# Minibinder design review: a CRISPR-associated protein from Fusobacterium

The target was a CRISPR-associated protein from Fusobacterium.

Target sequence: MKKIILLFSHTLTEPQIKELKEEWNCNEIIYMPDELKSKWMGVTDDIDINQFKKFLLDNLQKGDYVLIQGEWGLTYNMINFAKKNNFIPLYAGTIRKVTEYKEGDKVIKNSVFSHTKFKKY

Starting binder sequence: MSERERRFKEAWRLFREELRELGLEPPEAKLEANEEIAAEIYADMEVKEIKNNMLYNYLQYGF

A model of the two together, with the target as the first chain:
Amino acid sequence: MKKIILLFSHTLTEPQIKELKEEWNCNEIIYMPDELKSKWMGVTDDIDINQFKKFLLDNLQKGDYVLIQGEWGLTYNMINFAKKNNFIPLYAGTIRKVTEYKEGDKVIKNSVFSHTKFKKY
Amino acid sequence: MSERERRFKEAWRLFREELRELGLEPPEAKLEANEEIAAEIYADMEVKEIKNNMLYNYLQYGF
């Protein structure tokens, strides 16, 4: 069975966990420690990306997965790093719907993303 | 310019336009990435899919 690291801001839903087990032969989900997650969420220009690289190296073997969904620059660097180290970078495939509702006198547009399946980068 | 580079650039342009249509300020690029490297990372994705991935990350996480 394979492992997956989540470079991701949310916990997975039950359908997503079921998909990993059934379609990806993956039953070990590794969340970031709170400190690292805060850095993933609060990217600054001086972020040290090596912390994320070390996290992958310490926990994954070749052929294991990493879900990468974050700030555009971090996502880039971590996809490239994962591929060079024979980790398999994934993203959550979604369908986007725009909904509209009224709040007082204005029309508010909102995007809702529905998970379809995980996909490889 | 390669087809993969063209798709990436088009997706980035559409992503920023869609944010403006939603009344949001498009983010500044923080990535020093070579466009060729970016294009290879997204090599198997169509323009719409790249754009949707960018929107998902930005709108869900505030990047």
């Amino acid at each position: 069975m394979k492992k997956i690291i989540l470079l991701f801001s949310h916990t997975l839903t039950e359908p997503q966990i079921k998909e990993l087990k059934e379609e990806w032969n993956c039953n070990e989900i590794i969340y970031m420690p709170d400190e690292l997650k805060s850095k993933w969420m609060g990217v600054t220009d001086d972020i040290d990306i090596n912390q994320f690289k070390k996290f992958l190296l310490d926990n994954l073997q070749k052929g294991d997965y990493v879900l990468i969904q974050g700030e555009w620059g971090l996502t880039y660097n971590m996809i490239n790093f994962a591929k060079k180290n024979n980790f398999i970078p994934l993203y959550a495939g979604t369908i986007r719907k725009v909904t509209e509702y009224k709040e007082g006198d204005k029309v508010i547009k909102n995007s809702v993303f529905s998970h379809t399946k995980f996909k490889k980068y | 310019m390669s087809e993969r580079e063209r798709r990436f650039k088009e997706a980035w342009r559409l992503f920023r336009e869609e944010l403006r249509e939603l009344g949001l300020e498009p983010p500044e690029a923080k990535l020093e990435a070579n466009e060729e490297i970016a294009a290879e990372i997204y090599a198997d994705m169509e323009v719409k899919e790249i754009k949707n991935n960018m929107l998902y990350n930005y709108l869900q996480y505030g990047f």

All structures and changes in binding described here were computed predictions, and none was checked by experiment.

## Helix contacts with target Tyr76, Gln69 and Arg96

Design 1, Ile41→Tyr/Asn57→His, underperformed the starting binder in silico, leaving that binder as the incumbent. Ile41 in helix 2 had packed against target Tyr76 and Ile79, while Asn57 in helix 3 had hydrogen-bonded to target Gln69. The larger rings may have crowded these sites, but no reliable pose emerged to show it.

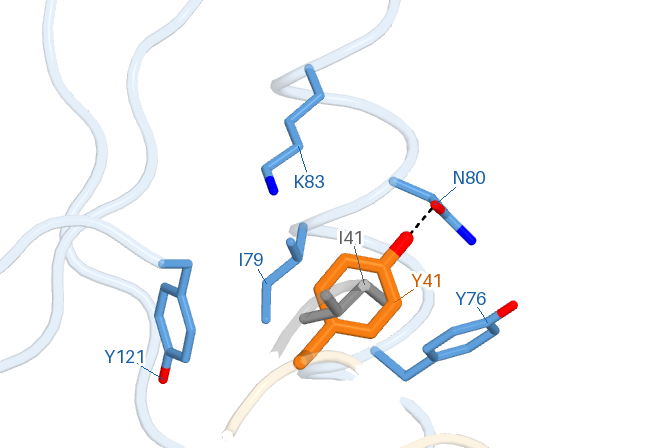
Ile41→Tyr near target Tyr76 and Ile79, with the old side chain gray, the new one orange and target residues blue. Each close-up shows one of several predicted models, with close polar atoms joined by dashes; a bond that most other predictions lack is treated as absent in the text.

Design 2, Glu18→Tyr/Gln60→Tyr, was computed to be unfavorable. Glu18 in helix 1 had formed a salt bridge with target Arg96, and Gln60 in helix 3 had rested on target Phe113. The new complex was uncertain, though a neutral tyrosine could not have preserved the charge pair.

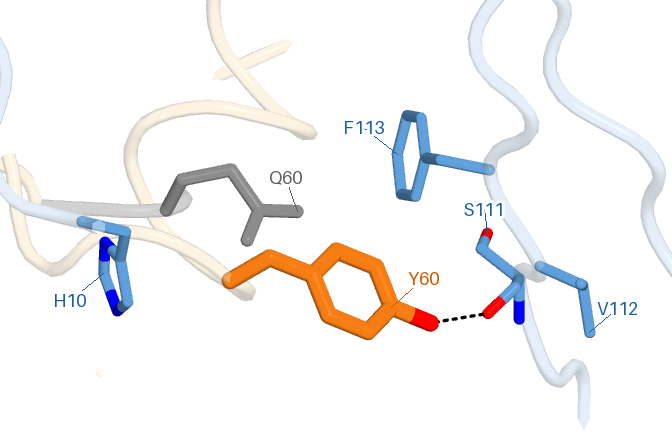
Gln60→Tyr near target His10 and Phe113.

Design 3, Tyr56→His/Asn57→Tyr, underperformed the incumbent in silico. In helix 3, Tyr56 had lain against target Gln69, Thr94 and Phe113, beside binder Asn57 and its hydrogen bond. Replacing that compact amide with a bulky ring may have hurt, but the binder could not be placed reliably.

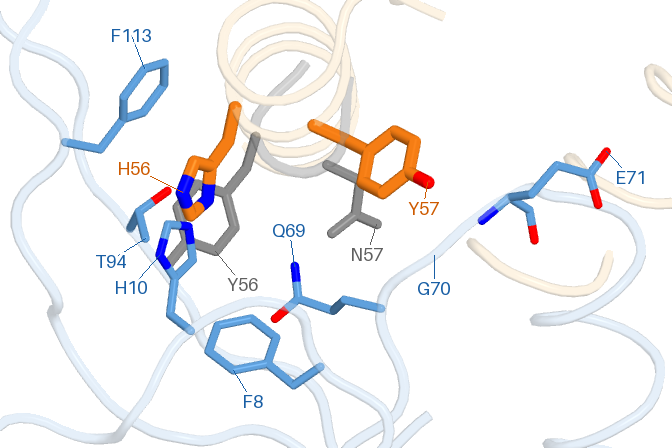
Tyr56→His/Asn57→Tyr near target Gln69, Thr94 and Phe113.

For design 4, Glu49→Phe/Leu55→Asp, the computed effect was unfavorable. In helix 3, Glu49 had hydrogen-bonded to target Tyr91 and paired with target Lys119, while Leu55 had leaned on target Arg96. Phenylalanine could supply neither polar bond, and adding an acid near the arginine did not secure a dependable pose.

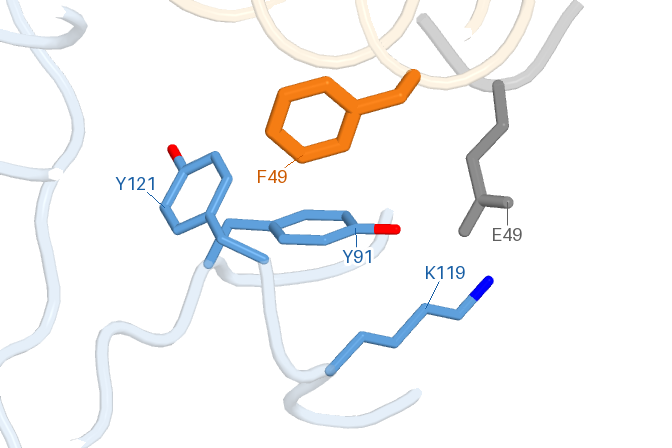
Glu49→Phe near target Tyr91 and Lys119.

Design 5, Glu18→Asn/Glu49→Arg, underperformed in silico. It removed the acidic partners of target Arg96 and Lys119 and introduced a positive charge where the lysine had met a negative one. Poorer charge matching was a plausible cause, although the new contacts were unresolved.

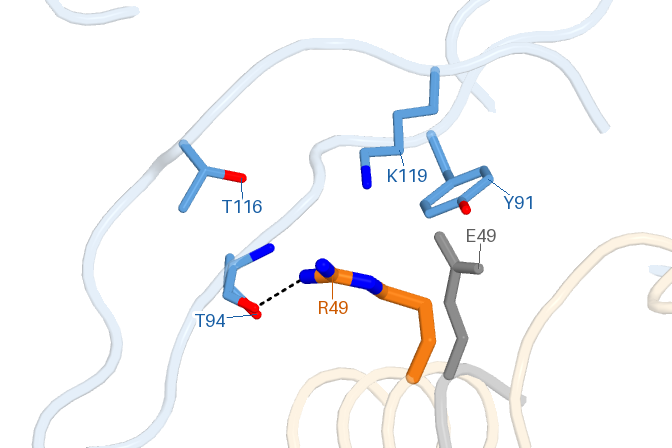
Glu49→Arg near target Tyr91 and Lys119.

## The binder's C-terminal end and the surfaces around target Trp72 and Arg96

Design 6, Phe63→Thr, was computed to be about neutral and was not kept. In the terminal loop, Phe63 had covered target Met41, Gly70 and Glu71; threonine found no lasting partner. Binder Tyr61 traded target Phe8 and Ser9 for Gly70 and a hydrogen bond to the Glu71 backbone, perhaps compensating.

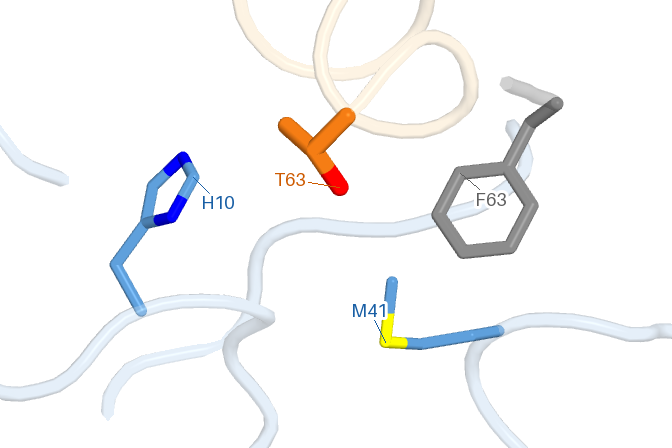
Phe63→Thr near target His10 and Met41, with the old binder laid onto the new pose.

Design 7, Asn52→Tyr/Met54→Phe, was computed to be unfavorable. In helix 3, Asn52 had hydrogen-bonded to the backbone and side chain of target Thr94, and Met54 had packed against target Trp72. Rigid rings may have fitted poorly here, but the model was too uncertain to tell.

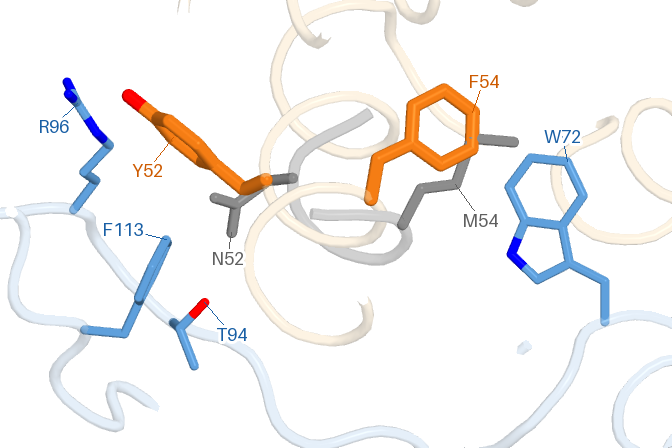
Asn52→Tyr/Met54→Phe near target Trp72 and Thr94.

With Ala33→Trp/Glu49→Trp, design 8 underperformed in silico. Ala33 in helix 2 had touched target Tyr76, and Glu49 had engaged target Tyr91 and Lys119. Without a trustworthy pose, added bulk and the missing acid both remained possible explanations.

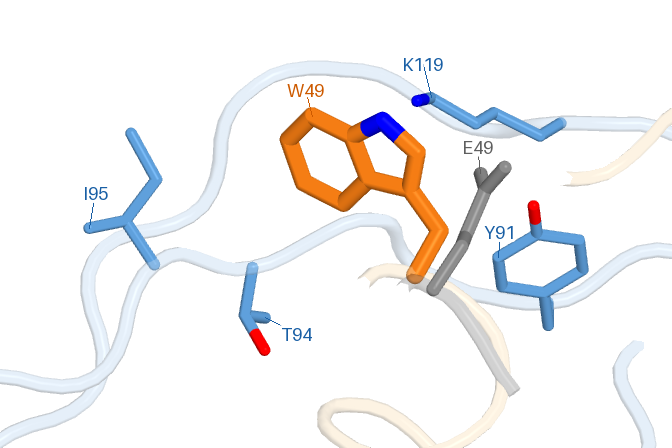
Glu49→Trp near target Tyr91 and Lys119.

Design 9, Tyr61→Arg, roughly matched the incumbent in silico and did not replace it. Tyr61 in helix 3 had contacted target Phe8, Ser9, His10 and Gln69; arginine instead hydrogen-bonded to that serine through its own backbone. Binder Phe63 lost its packing, and binder Lys51 approached the like-charged target Arg96. These contacts did not explain the tie.

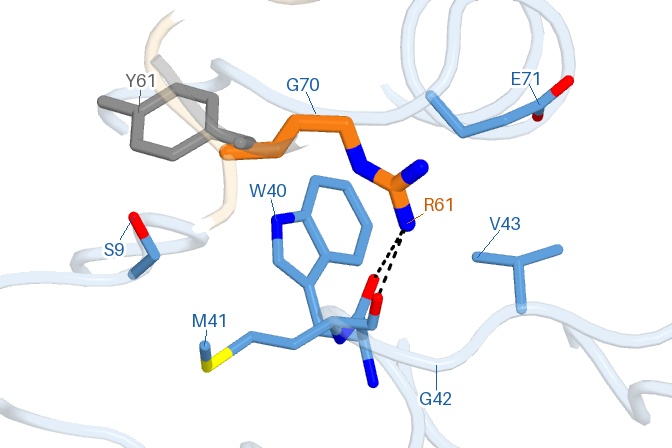
Tyr61→Arg near target Ser9, Trp40 and Glu71.

Design 10, Ala38→Met, made little computed difference and was set aside. Ala38 in helix 2 had only grazed target Tyr76, whereas the longer methionine reached target Trp72. Binder Asn57 meanwhile stopped packing against target Gln69, possibly offsetting the gain.

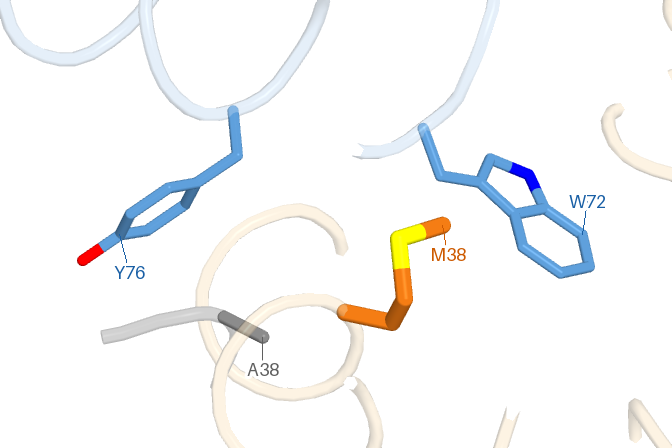
Ala38→Met near target Trp72 and Tyr76.

Design 11, Glu18→Trp, underperformed in silico. This lone mutation removed helix 1's salt bridge to target Arg96 and left the binder's placement uncertain. It suggested that the acid mattered, although tryptophan's bulk could also have contributed.

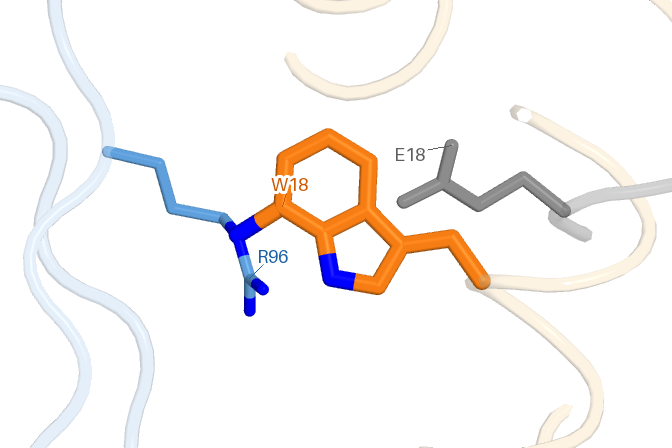
Glu18→Trp near target Arg96.

Design 12, Leu59→Lys/Phe63→Tyr, was computed to be about level with the incumbent, which stayed. Lysine gave up the contact of Leu59, in helix 3, with target Phe113, and Tyr63 merely brushed target Glu71 and Trp72. The pose shifted, and new packing of binder Glu18 on target Arg96 and binder Tyr56 on target Phe8 may have balanced the losses.

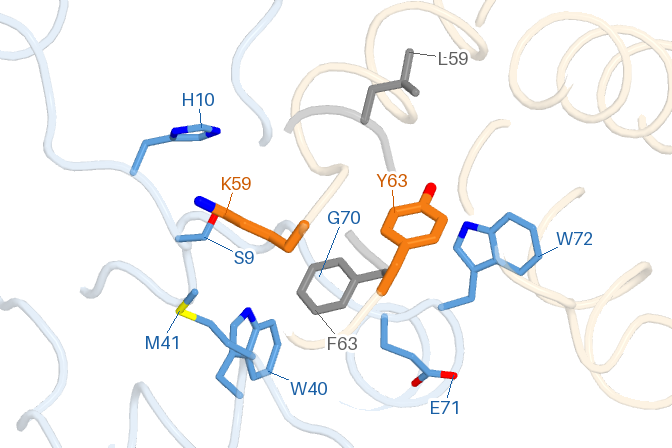
Leu59→Lys/Phe63→Tyr near target His10, Glu71 and Trp72.

## The target's Tyr91–Arg96 stretch and neighboring aromatics

Design 13, Glu49→Val/Asn52→Tyr, was computed to be unfavorable. Valine could not reproduce glutamate's bonds to target Tyr91 and Lys119, and tyrosine was probably too long to mimic asparagine at target Thr94. No dependable structure was available to test either explanation.

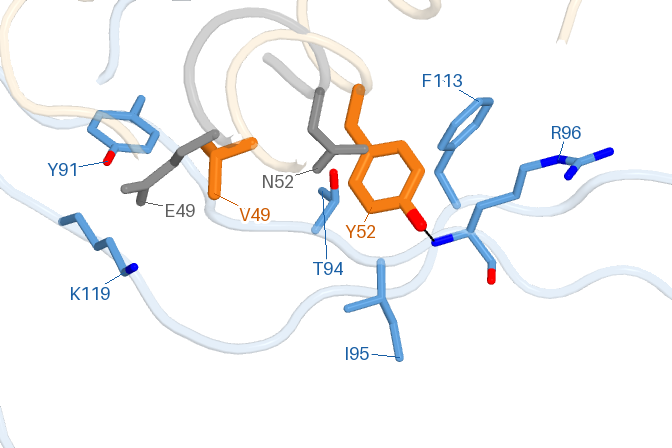
Glu49→Val/Asn52→Tyr near target Tyr91, Thr94 and Lys119.

Design 14, Asn52→Asp, far outperformed the incumbent in silico and took its place. Where asparagine had bonded to target Thr94, aspartate packed against target Ile95 and Arg96 and hydrogen-bonded to the latter's backbone. A short acid may have suited this basic neighborhood, though it showed no salt bridge.

The pose also shifted: binder Phe15 and Asn34 met target Trp72, binder Phe8 left it, and binder Glu21 paired with target Lys109. Some of the predicted gain may have come through this rearrangement.

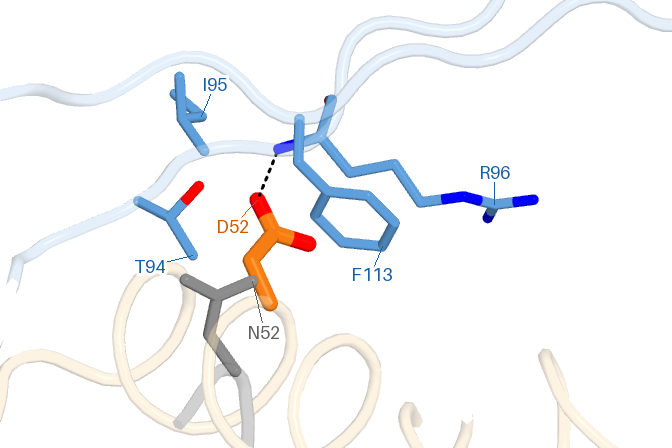
Asn52→Asp near target Thr94, Ile95 and Arg96.

Design 15 added Ala38→Met/Met45→Leu to the Asp52 incumbent and was computed to be strongly unfavorable. Ala38 had by then settled against target Trp72, possibly leaving less room for methionine than before. Met45, in the loop between helices 2 and 3, had contacted target Tyr91. The resulting pose was unreliable, and neither mutation could be singled out.

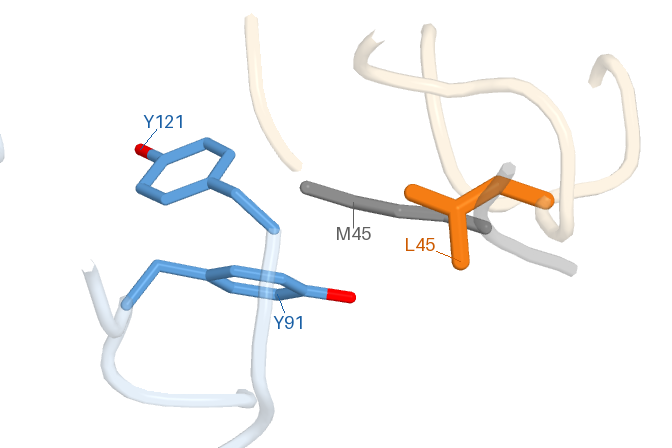
Met45→Leu near target Tyr91 and Tyr121.

Design 16, Asn53→His/Tyr56→Thr, outperformed the Asp52 incumbent by a wide margin in silico, and both mutations were carried forward. In helix 3, Asn53 had bonded to the backbone of target Thr94; histidine instead packed against target Tyr91 and hydrogen-bonded to target Tyr121. Thr56 gave up tyrosine's hydrogen bond to target His10 for one to target Thr94, while still touching that residue and target Phe113.

The pair may have cooperated, with threonine satisfying target Thr94 as histidine reached the tyrosines, but neither was tested alone. Binder Lys30 and Leu31 also gained contact with target Trp72, while binder Glu21 lost its salt bridge.

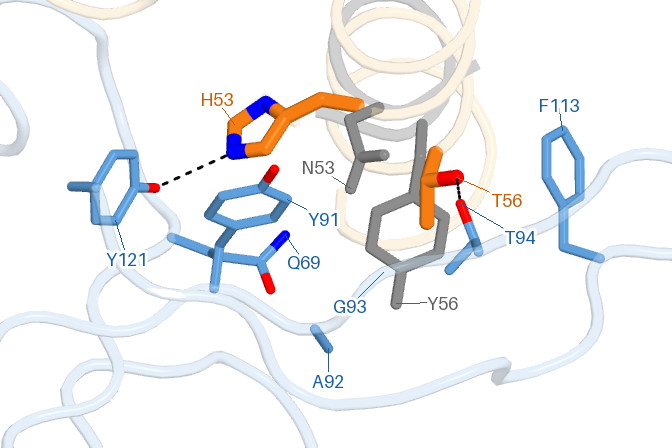
Asn53→His/Tyr56→Thr near target Tyr91, Thr94, Phe113 and Tyr121.

Design 17, Ile37→Thr/Glu40→Thr, greatly underperformed this new incumbent in silico. In helix 2, Ile37 had spanned target Trp72 and Tyr76, but threonine reached only the tryptophan. Position 40 still touched target Tyr76, while binder Lys30 and Leu31 left target Trp72. Thinner nonpolar cover on these rings may have outweighed hydrogen bonds gained elsewhere.

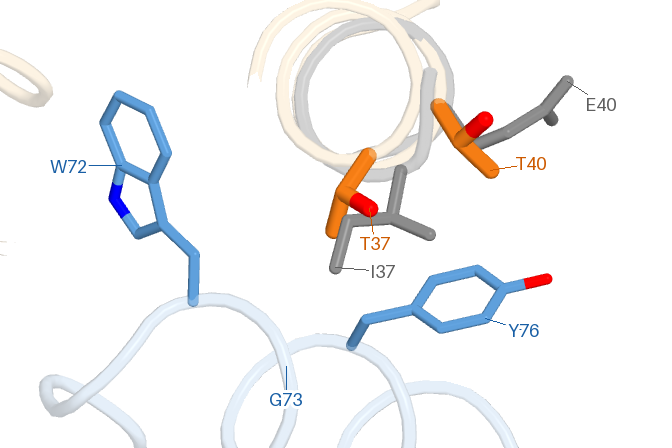
Ile37→Thr/Glu40→Thr near target Trp72 and Tyr76.

Design 18, Met45→Leu, was computed to be strongly unfavorable. The loop methionine had rested against target Tyr91 and Tyr121, and with leucine no convincing complex emerged. Since both are hydrophobic, methionine's reach and flexibility probably mattered, which would also fit design 15.

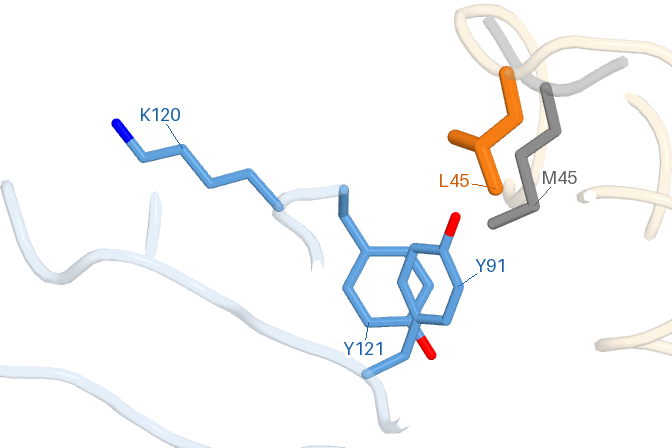
Met45→Leu near target Tyr91, Lys120 and Tyr121.

## The interface as a whole

The best binder was design 16, carrying Asn52→Asp/Asn53→His/Tyr56→Thr. It far outperformed the start in silico, and its interface was predicted with confidence.

Final sequence: MSERERRFKEAWRLFREELRELGLEPPEAKLEANEEIAAEIYADMEVKEIKDHMLTNYLQYGF

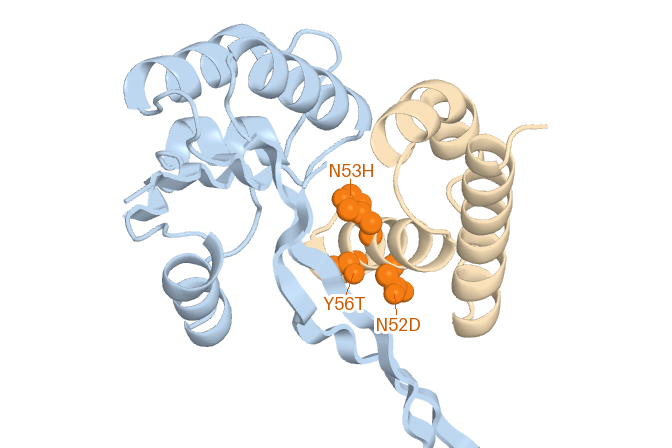
The final complex, with the target pale blue, the binder pale orange and the mutated side chains as orange spheres.

The predictions favored compact polar side chains facing the target's Tyr91–Arg96 stretch: aspartate at binder position 52, and histidine at 53 together with threonine at 56. Asp52 was not among the final model's contacts, so its role there remained uncertain. The predictions also favored keeping acidic Glu18 and Glu49 opposite target Arg96 and Lys119, and flexible Met45 against target Tyr91 and Tyr121. The preferred model covered target Trp72 and Tyr76 with nonpolar Ile37 and Ile41, and retained Asn57's hydrogen bond to target Gln69.

Binder positions 59, 61 and 63 tolerated the mutations tried, without computed gain. The predictions disfavored leucine at 45, paired threonines at 37 and 40, and every design that removed the acid at 18 or 49. Designs with new aromatic rings at 41, 52 or 57 also underperformed, although each carried another mutation that could have been responsible.